# Side-chain substitutions in a minibinder against a molybdopterin-binding oxidoreductase

The binder covers a surface made of short helical segments, neighboring strands and the C-terminal tail of its target, a molybdopterin-binding oxidoreductase from Beijerinckiaceae (the sequence may represent a single domain). The binder is a 63-residue helical protein that presents its first two helices and their connecting loop to this surface.

Target sequence: MRFSVALISLALLAASPSQADEANVSVALTGLDGQAGAVTLDELAALPRATVSAEQHGAAHAFEGALLTDILARVGAPSGKAIHGAEMTDVIIVEARDGYKIALDLAGTDATIRKDRVILADRMDGAPIGPETGPFRLVVEGDLRPARSVRMVKQIRLERLH

Starting binder: SEYEARVEALFHRVVGELGEVLIREGELSPETKRLFREAARAYDEGDYRRLEAALERLAEFAR

All structures here are predictions, and the effect of each substitution is inferred from them by computation, without measurement. Each design is compared with the parent sequence, meaning the best one so far. Below, residues numbered 84 or higher belong to the target, and all others to the binder.

1. I23W+K33V alters both interface helices. In helix 1, I23 rests against the target's I93, K101 and I102, while K33 in helix 2 lies against H162. The pair is predicted to weaken binding. V33 still reaches H162, but W23 keeps only K101. The broad indole may fit these strands less well than isoleucine, although the two substitutions cannot be separated.

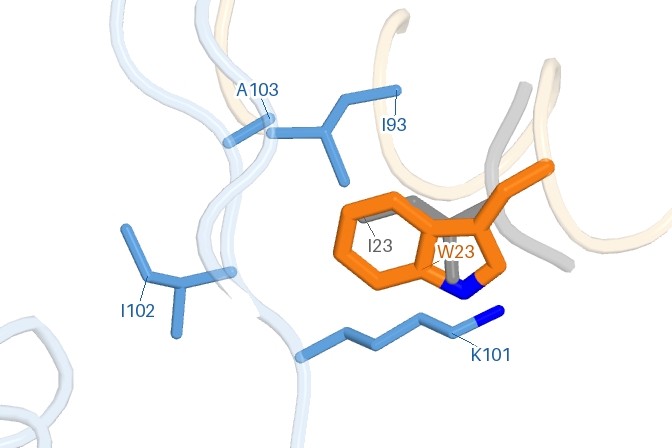
I23W near target I93, K101, I102 and A103, with the old side chain gray, the new one orange and target residues blue. Each close-up shows one of several predicted models, with close polar atoms joined by dashes; the text counts only contacts that most of the models share.

2. A40L enlarges a helix 2 alanine that only grazes the target's G85, M88 and T89. The substitution is computed to be favorable, and this design becomes the parent sequence. L40 reaches A86, T89 and H162, and the binder's F11 and V15 also gain T89. Leucine plausibly fills space between the target's helical segment and its tail.

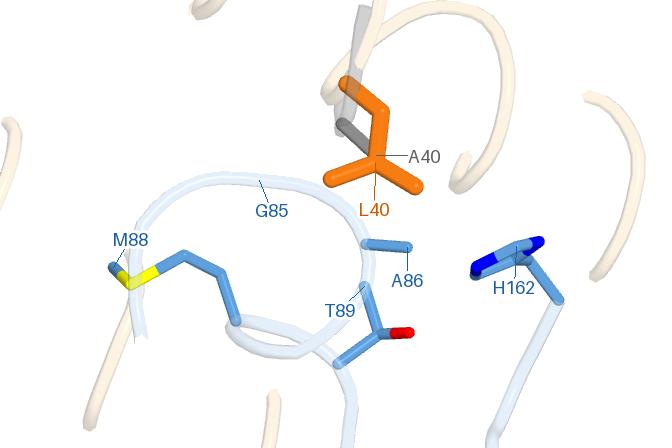
A40L near target G85, A86, M88, T89 and H162, with the old binder laid onto the new pose.

3. E20Y replaces a helix 1 glutamate that touches the target's A103 and hydrogen-bonds to its backbone. Predicted binding is essentially unchanged, so E20 stays. Tyrosine keeps a hydrogen bond to that backbone and adds contact with I102, suggesting that a negative charge is not required here.

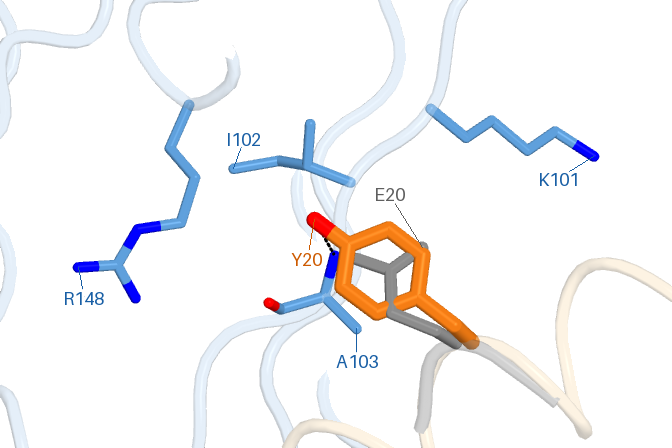
E20Y beside target K101, I102, A103 and R148.

4. H12R+G16A changes successive turns of helix 1. H12 touches the target's M88 and A107 and hydrogen-bonds to D105, while G16 hardly reaches A103 and D105. Together the substitutions are predicted to strengthen binding greatly, and both are carried forward. R12 lies along D105, A107, I113 and R114, and A16 settles against D105. Arginine's reach may help, as may alanine's added methyl group and greater helix propensity, but neither can be credited alone.

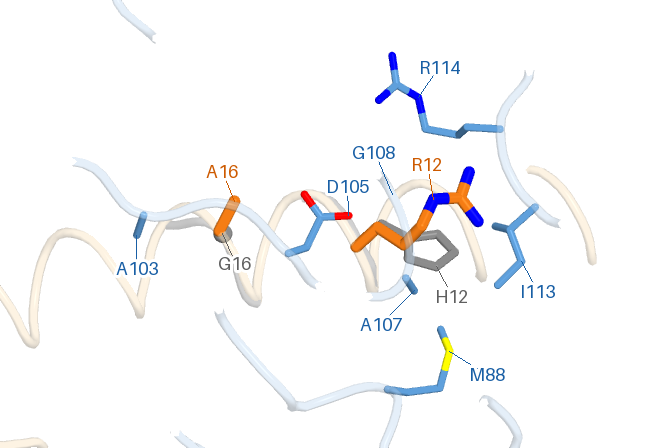
H12R and G16A with target M88, A103, D105, A107, I113 and R114.

5. In V15A+A16R, the old helix 1 residues both touch the target's D105, and V15 also meets T89. This combination is computed to be strongly unfavorable. A15 loses D105, and R16 spreads over A103, L104 and D105, coming close to the positively charged R148. Repulsion and lost packing may outweigh a new salt bridge between the binder's R12 and D105.

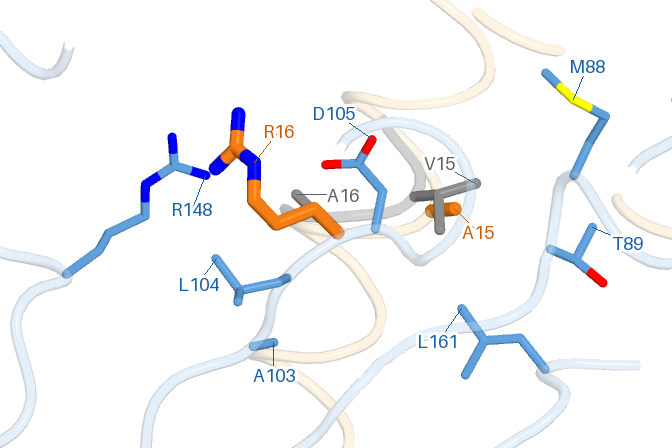
V15A and A16R among target T89, A103, L104, D105 and R148.

6. A42S adds a hydroxyl to a helix 2 residue with no consistent target contact. The computed effect is neutral, and the parent sequence is retained. Serine makes no steady contact either, as expected for a position outside the interface.

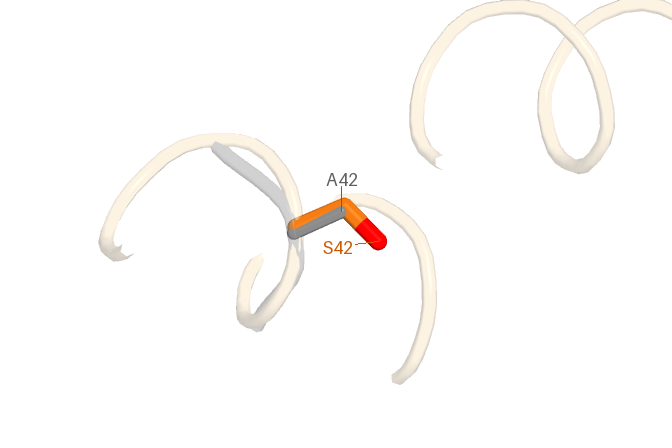
A42S, with no target residue close enough to be drawn.

7. I23V+L28F shortens the isoleucine lying across the target's I93 and K101 to A103, and enlarges a loop leucine that touches L161. Binding is predicted to weaken sharply. No reliable bound arrangement emerges, so the contacts cannot explain the result. Valine may underfill its site, or phenylalanine may crowd the target's tail.

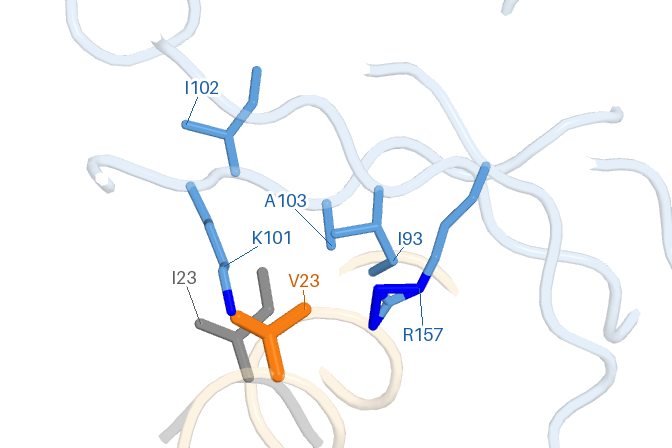
I23V overlaid on the parent's pose, near target I93, K101, I102 and A103.

8. F11L+K33R replaces a helix 1 ring that rests on the target's M88 and T89, along with a lysine that now just brushes L161 and H162. The design is computed to be unfavorable. R33 gains a hydrogen bond to the L161 backbone, but L11 loses T89 and the binder's R37 loses H162. The added polar contact apparently does not repay the lost packing.

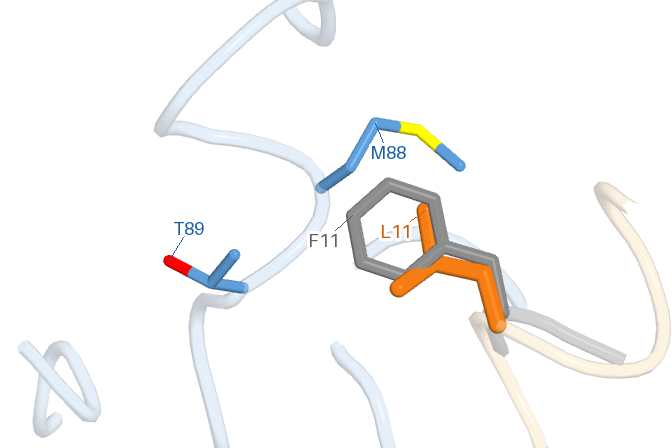
F11L next to target M88 and T89.

9. I23T+Y43R introduces polar side chains at the strand-facing I23 and at Y43 of helix 2, which covers the target's H84, G85 and M88. A large loss of binding is predicted, and the binder adopts a different pose. T23 hydrogen-bonds to the K101 backbone, while R43 forms a salt bridge with D105 but approaches the like-charged R114. The original side chains probably help hold the binder in register.

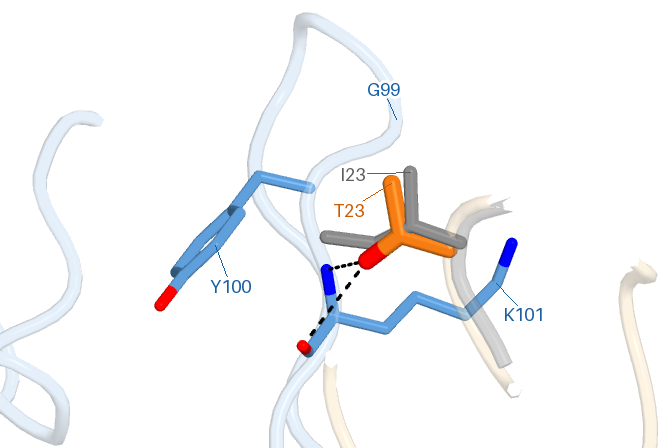
I23T near target G99, Y100 and K101, with the old binder laid onto the new pose.

10. R12Q+F36T shortens two side chains. R12 runs along the target's D105, A107, I113 and R114, and F36 of helix 2 meets T89, L161 and H162. The prediction shows little change in binding, and the parent sequence stands. Q12 retains only A107, whereas T36 keeps all of phenylalanine's partners. In this combination, neither the arginine nor the ring appears essential.

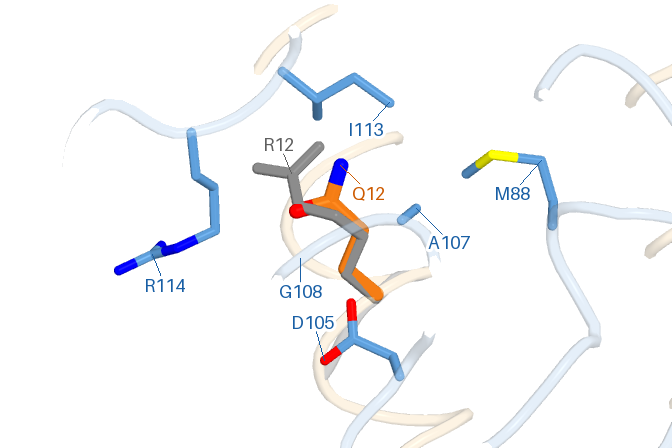
R12Q with target M88, D105, A107, I113 and R114.

11. A16E+L22F alters the helix 1 residues that touch the target's D105 and E159, respectively. The pair is computed to be highly unfavorable, and the complex cannot be modelled with confidence. A glutamate beside D105 would invite charge repulsion, though the bulk of F22 could also be responsible.

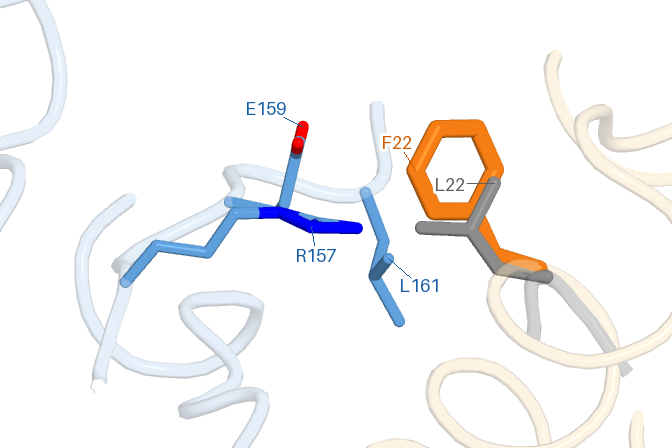
L22F overlaid on the parent's pose, beside target R157, E159 and L161.

12. G19W places the largest side chain on a helix 1 glycine that faintly contacts the target's V91, A103 and L161. This substitution is predicted to weaken binding severely, leaving no dependable pose. The helix probably passes too close to the strands to admit an indole. Sparse contacts at a glycine need not mean that there is room to fill.

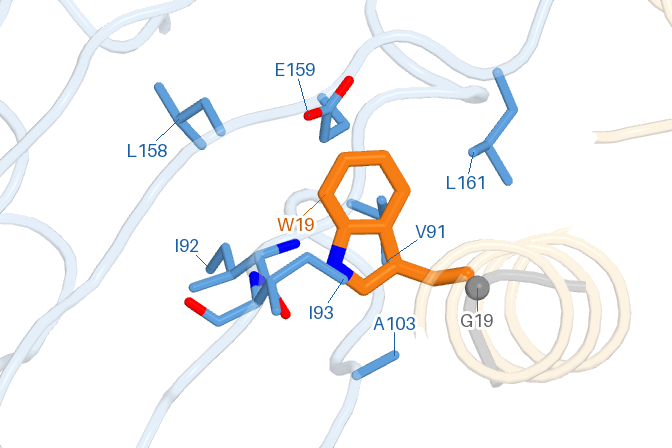
G19W overlaid on the parent's pose, among target V91, I93, A103, E159 and L161.

13. L22H+D44N changes the leucine against the target's E159 and a helix 2 aspartate that only skims G85. The computed outcome is very unfavorable, with no well-defined complex to inspect. As in design 11, a ring replaces L22, but the accompanying substitution again leaves the cause uncertain.

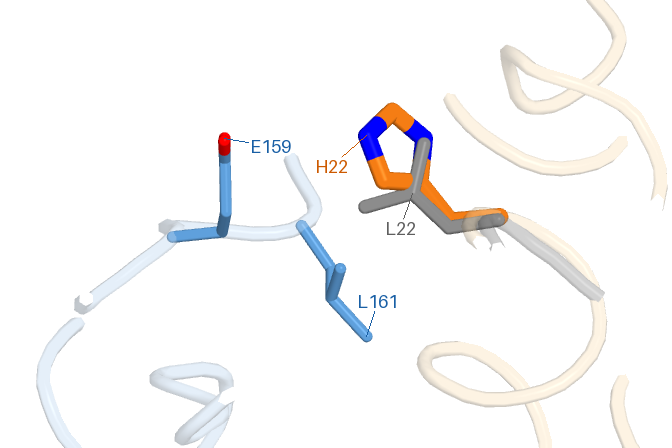
L22H overlaid on the parent's pose, beside target E159 and L161.

14. L18A+F36G trims L18 in helix 1, which is marginally in touch with the target's L161, and removes the side chain facing T89, L161 and H162. Predicted binding weakens greatly, and the binder's placement becomes uncertain. Since threonine is tolerated at 36 in design 10, the trouble may be the loss of the whole side chain, glycine's flexibility in a helix, or poorer internal packing without L18.

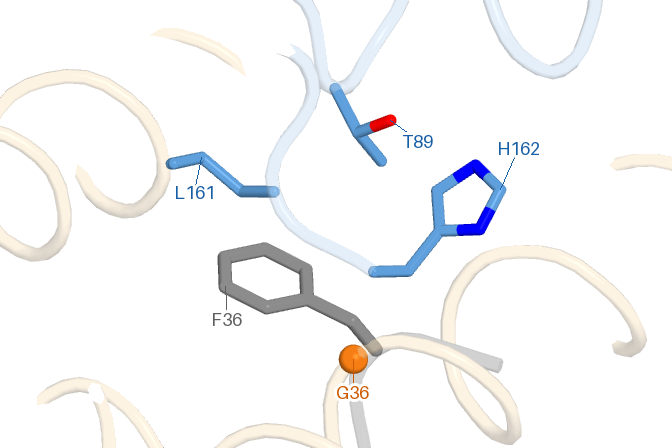
F36G near target T89, L161 and H162.

15. F11L+L40W shrinks the residue on the target's M88 and T89 and enlarges the one against A86, T89 and H162. The exchange is computed to be unfavorable. W40 touches G85 and A86 and hydrogen-bonds to H162, but neither new residue reaches T89. As in design 8, F11L accompanies the loss of the R37 contact with H162, which casts suspicion on it without isolating it.

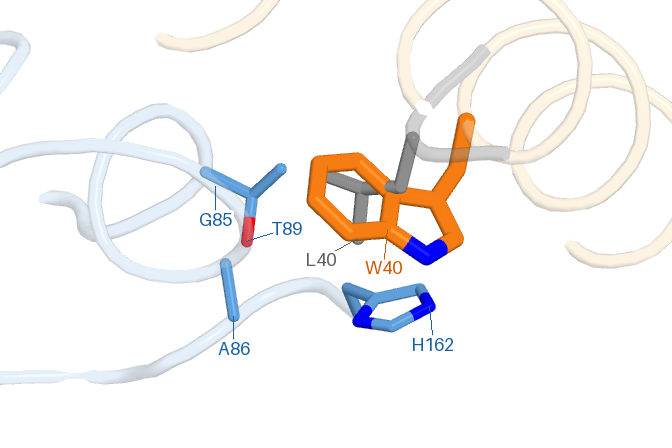
L40W with target G85, A86, T89 and H162.

16. L40A+A54L restores alanine at the position touching the target's A86, T89 and H162, and enlarges a helix 3 residue that has no steady target contact. The pair is predicted to strengthen binding and gives the new parent sequence. A40 rests against G85, the binder's D44 gains a hydrogen bond to the G85 backbone, and L54 stays clear of the target. Alanine may let helix 2 sit closer, or L54 may support the fold. Because leucine at 40 is favorable in design 2, the preference there may depend on the surrounding sequence.

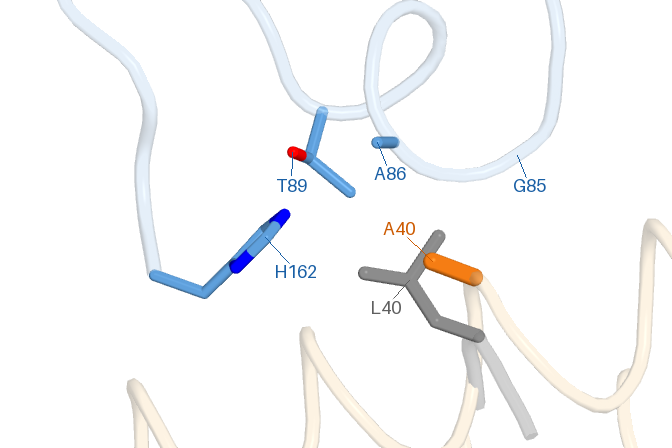
L40A with target G85, A86, T89 and H162.

17. V15Y+R37L replaces the valine against the target's T89 and D105 and the helix 2 arginine against H162. The substitutions are computed to be strongly unfavorable and yield no credible bound structure. Tyrosine may be too large for valine's site, although the loss of R37 could contribute.

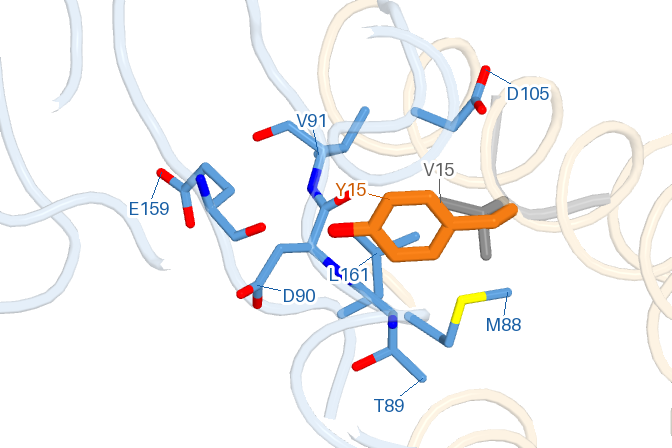
V15Y overlaid on the parent's pose, near target M88, T89, V91, D105 and L161.

18. A16P+A40L changes two alanines, the first now only lightly touching the target's A103 and D105, the second resting on G85. Binding is predicted to be much weaker, and no trustworthy pose is found. Proline is the likelier cause, since it disrupts backbone hydrogen bonding within a helix and earlier parents accommodate L40.

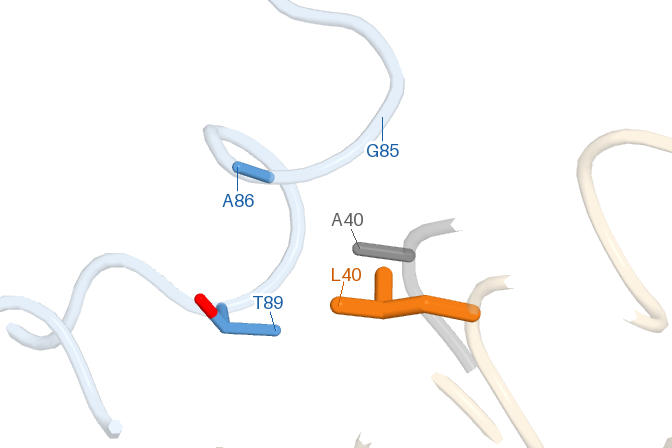
A40L near target G85, A86 and T89.

19. F11Y+L22K adds a hydroxyl to the ring on the target's M88 and T89 and puts a positive charge where leucine meets E159. The design is computed to be markedly unfavorable. With no convincing complex, there is no evidence of a salt bridge from K22 to E159. Either substitution may bring a polar group into a place better suited to nonpolar packing.

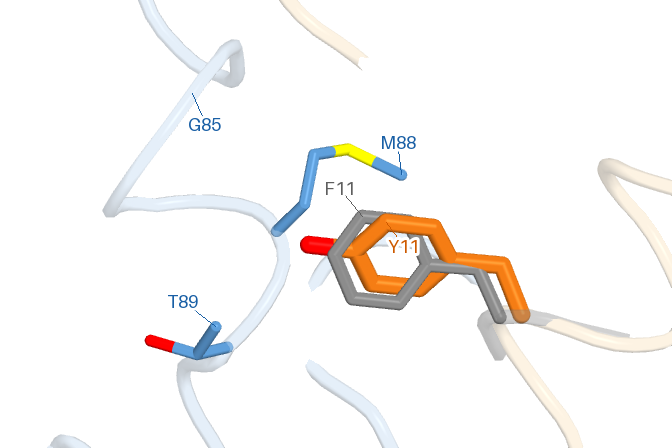
F11Y beside target G85, M88 and T89.

The best sequence overall is design 16, which differs from the start by H12R+G16A+A54L. Its interface is confidently modelled, and it is predicted to bind far more strongly than the starting binder.

Final binder: SEYEARVEALFRRVVAELGEVLIREGELSPETKRLFREAARAYDEGDYRRLEALLERLAEFAR

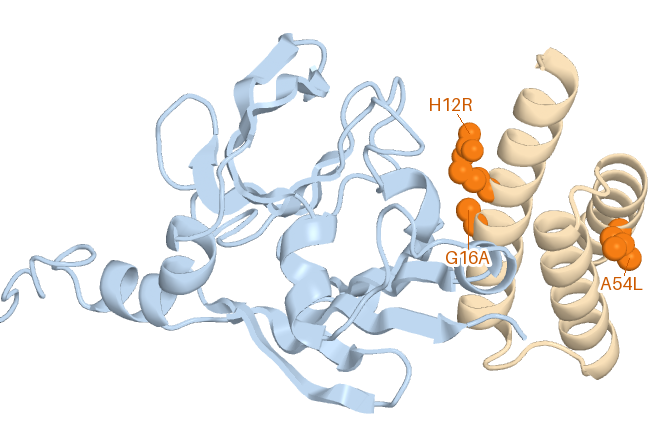
The final complex, with the target pale blue, the binder pale orange and side chains that differ from the start as orange spheres.

Against this target, the predictions favor a close, largely nonpolar fit. Binder F11 and V15 cover the region of target M88 and T89, I23 spans the strands at I93 and K101 to A103, and L22 and L28 meet E159 and L161. On helix 2, F36 and R37 contact the target's tail, while Y43 and D44 engage the segment around G85. Every design replacing F11, V15, L22 or I23 is computed to be unfavorable, though always with a second substitution present.

Where helix 1 passes close to the target, the predictions favor small residues, with glycine at 19 and alanine at 16. Arginine at 12 accompanies the largest gain, yet glutamine there is tolerated together with threonine at 36. Position 20 accepts glutamate or tyrosine, each bonding to the target's A103 backbone, and position 40 accepts alanine or leucine according to context. The predictions argue against bulky rings at 15, 19, 22 and 23, charge or proline at 16, glycine at 36, and trading nonpolar packing for an isolated hydrogen bond or salt bridge.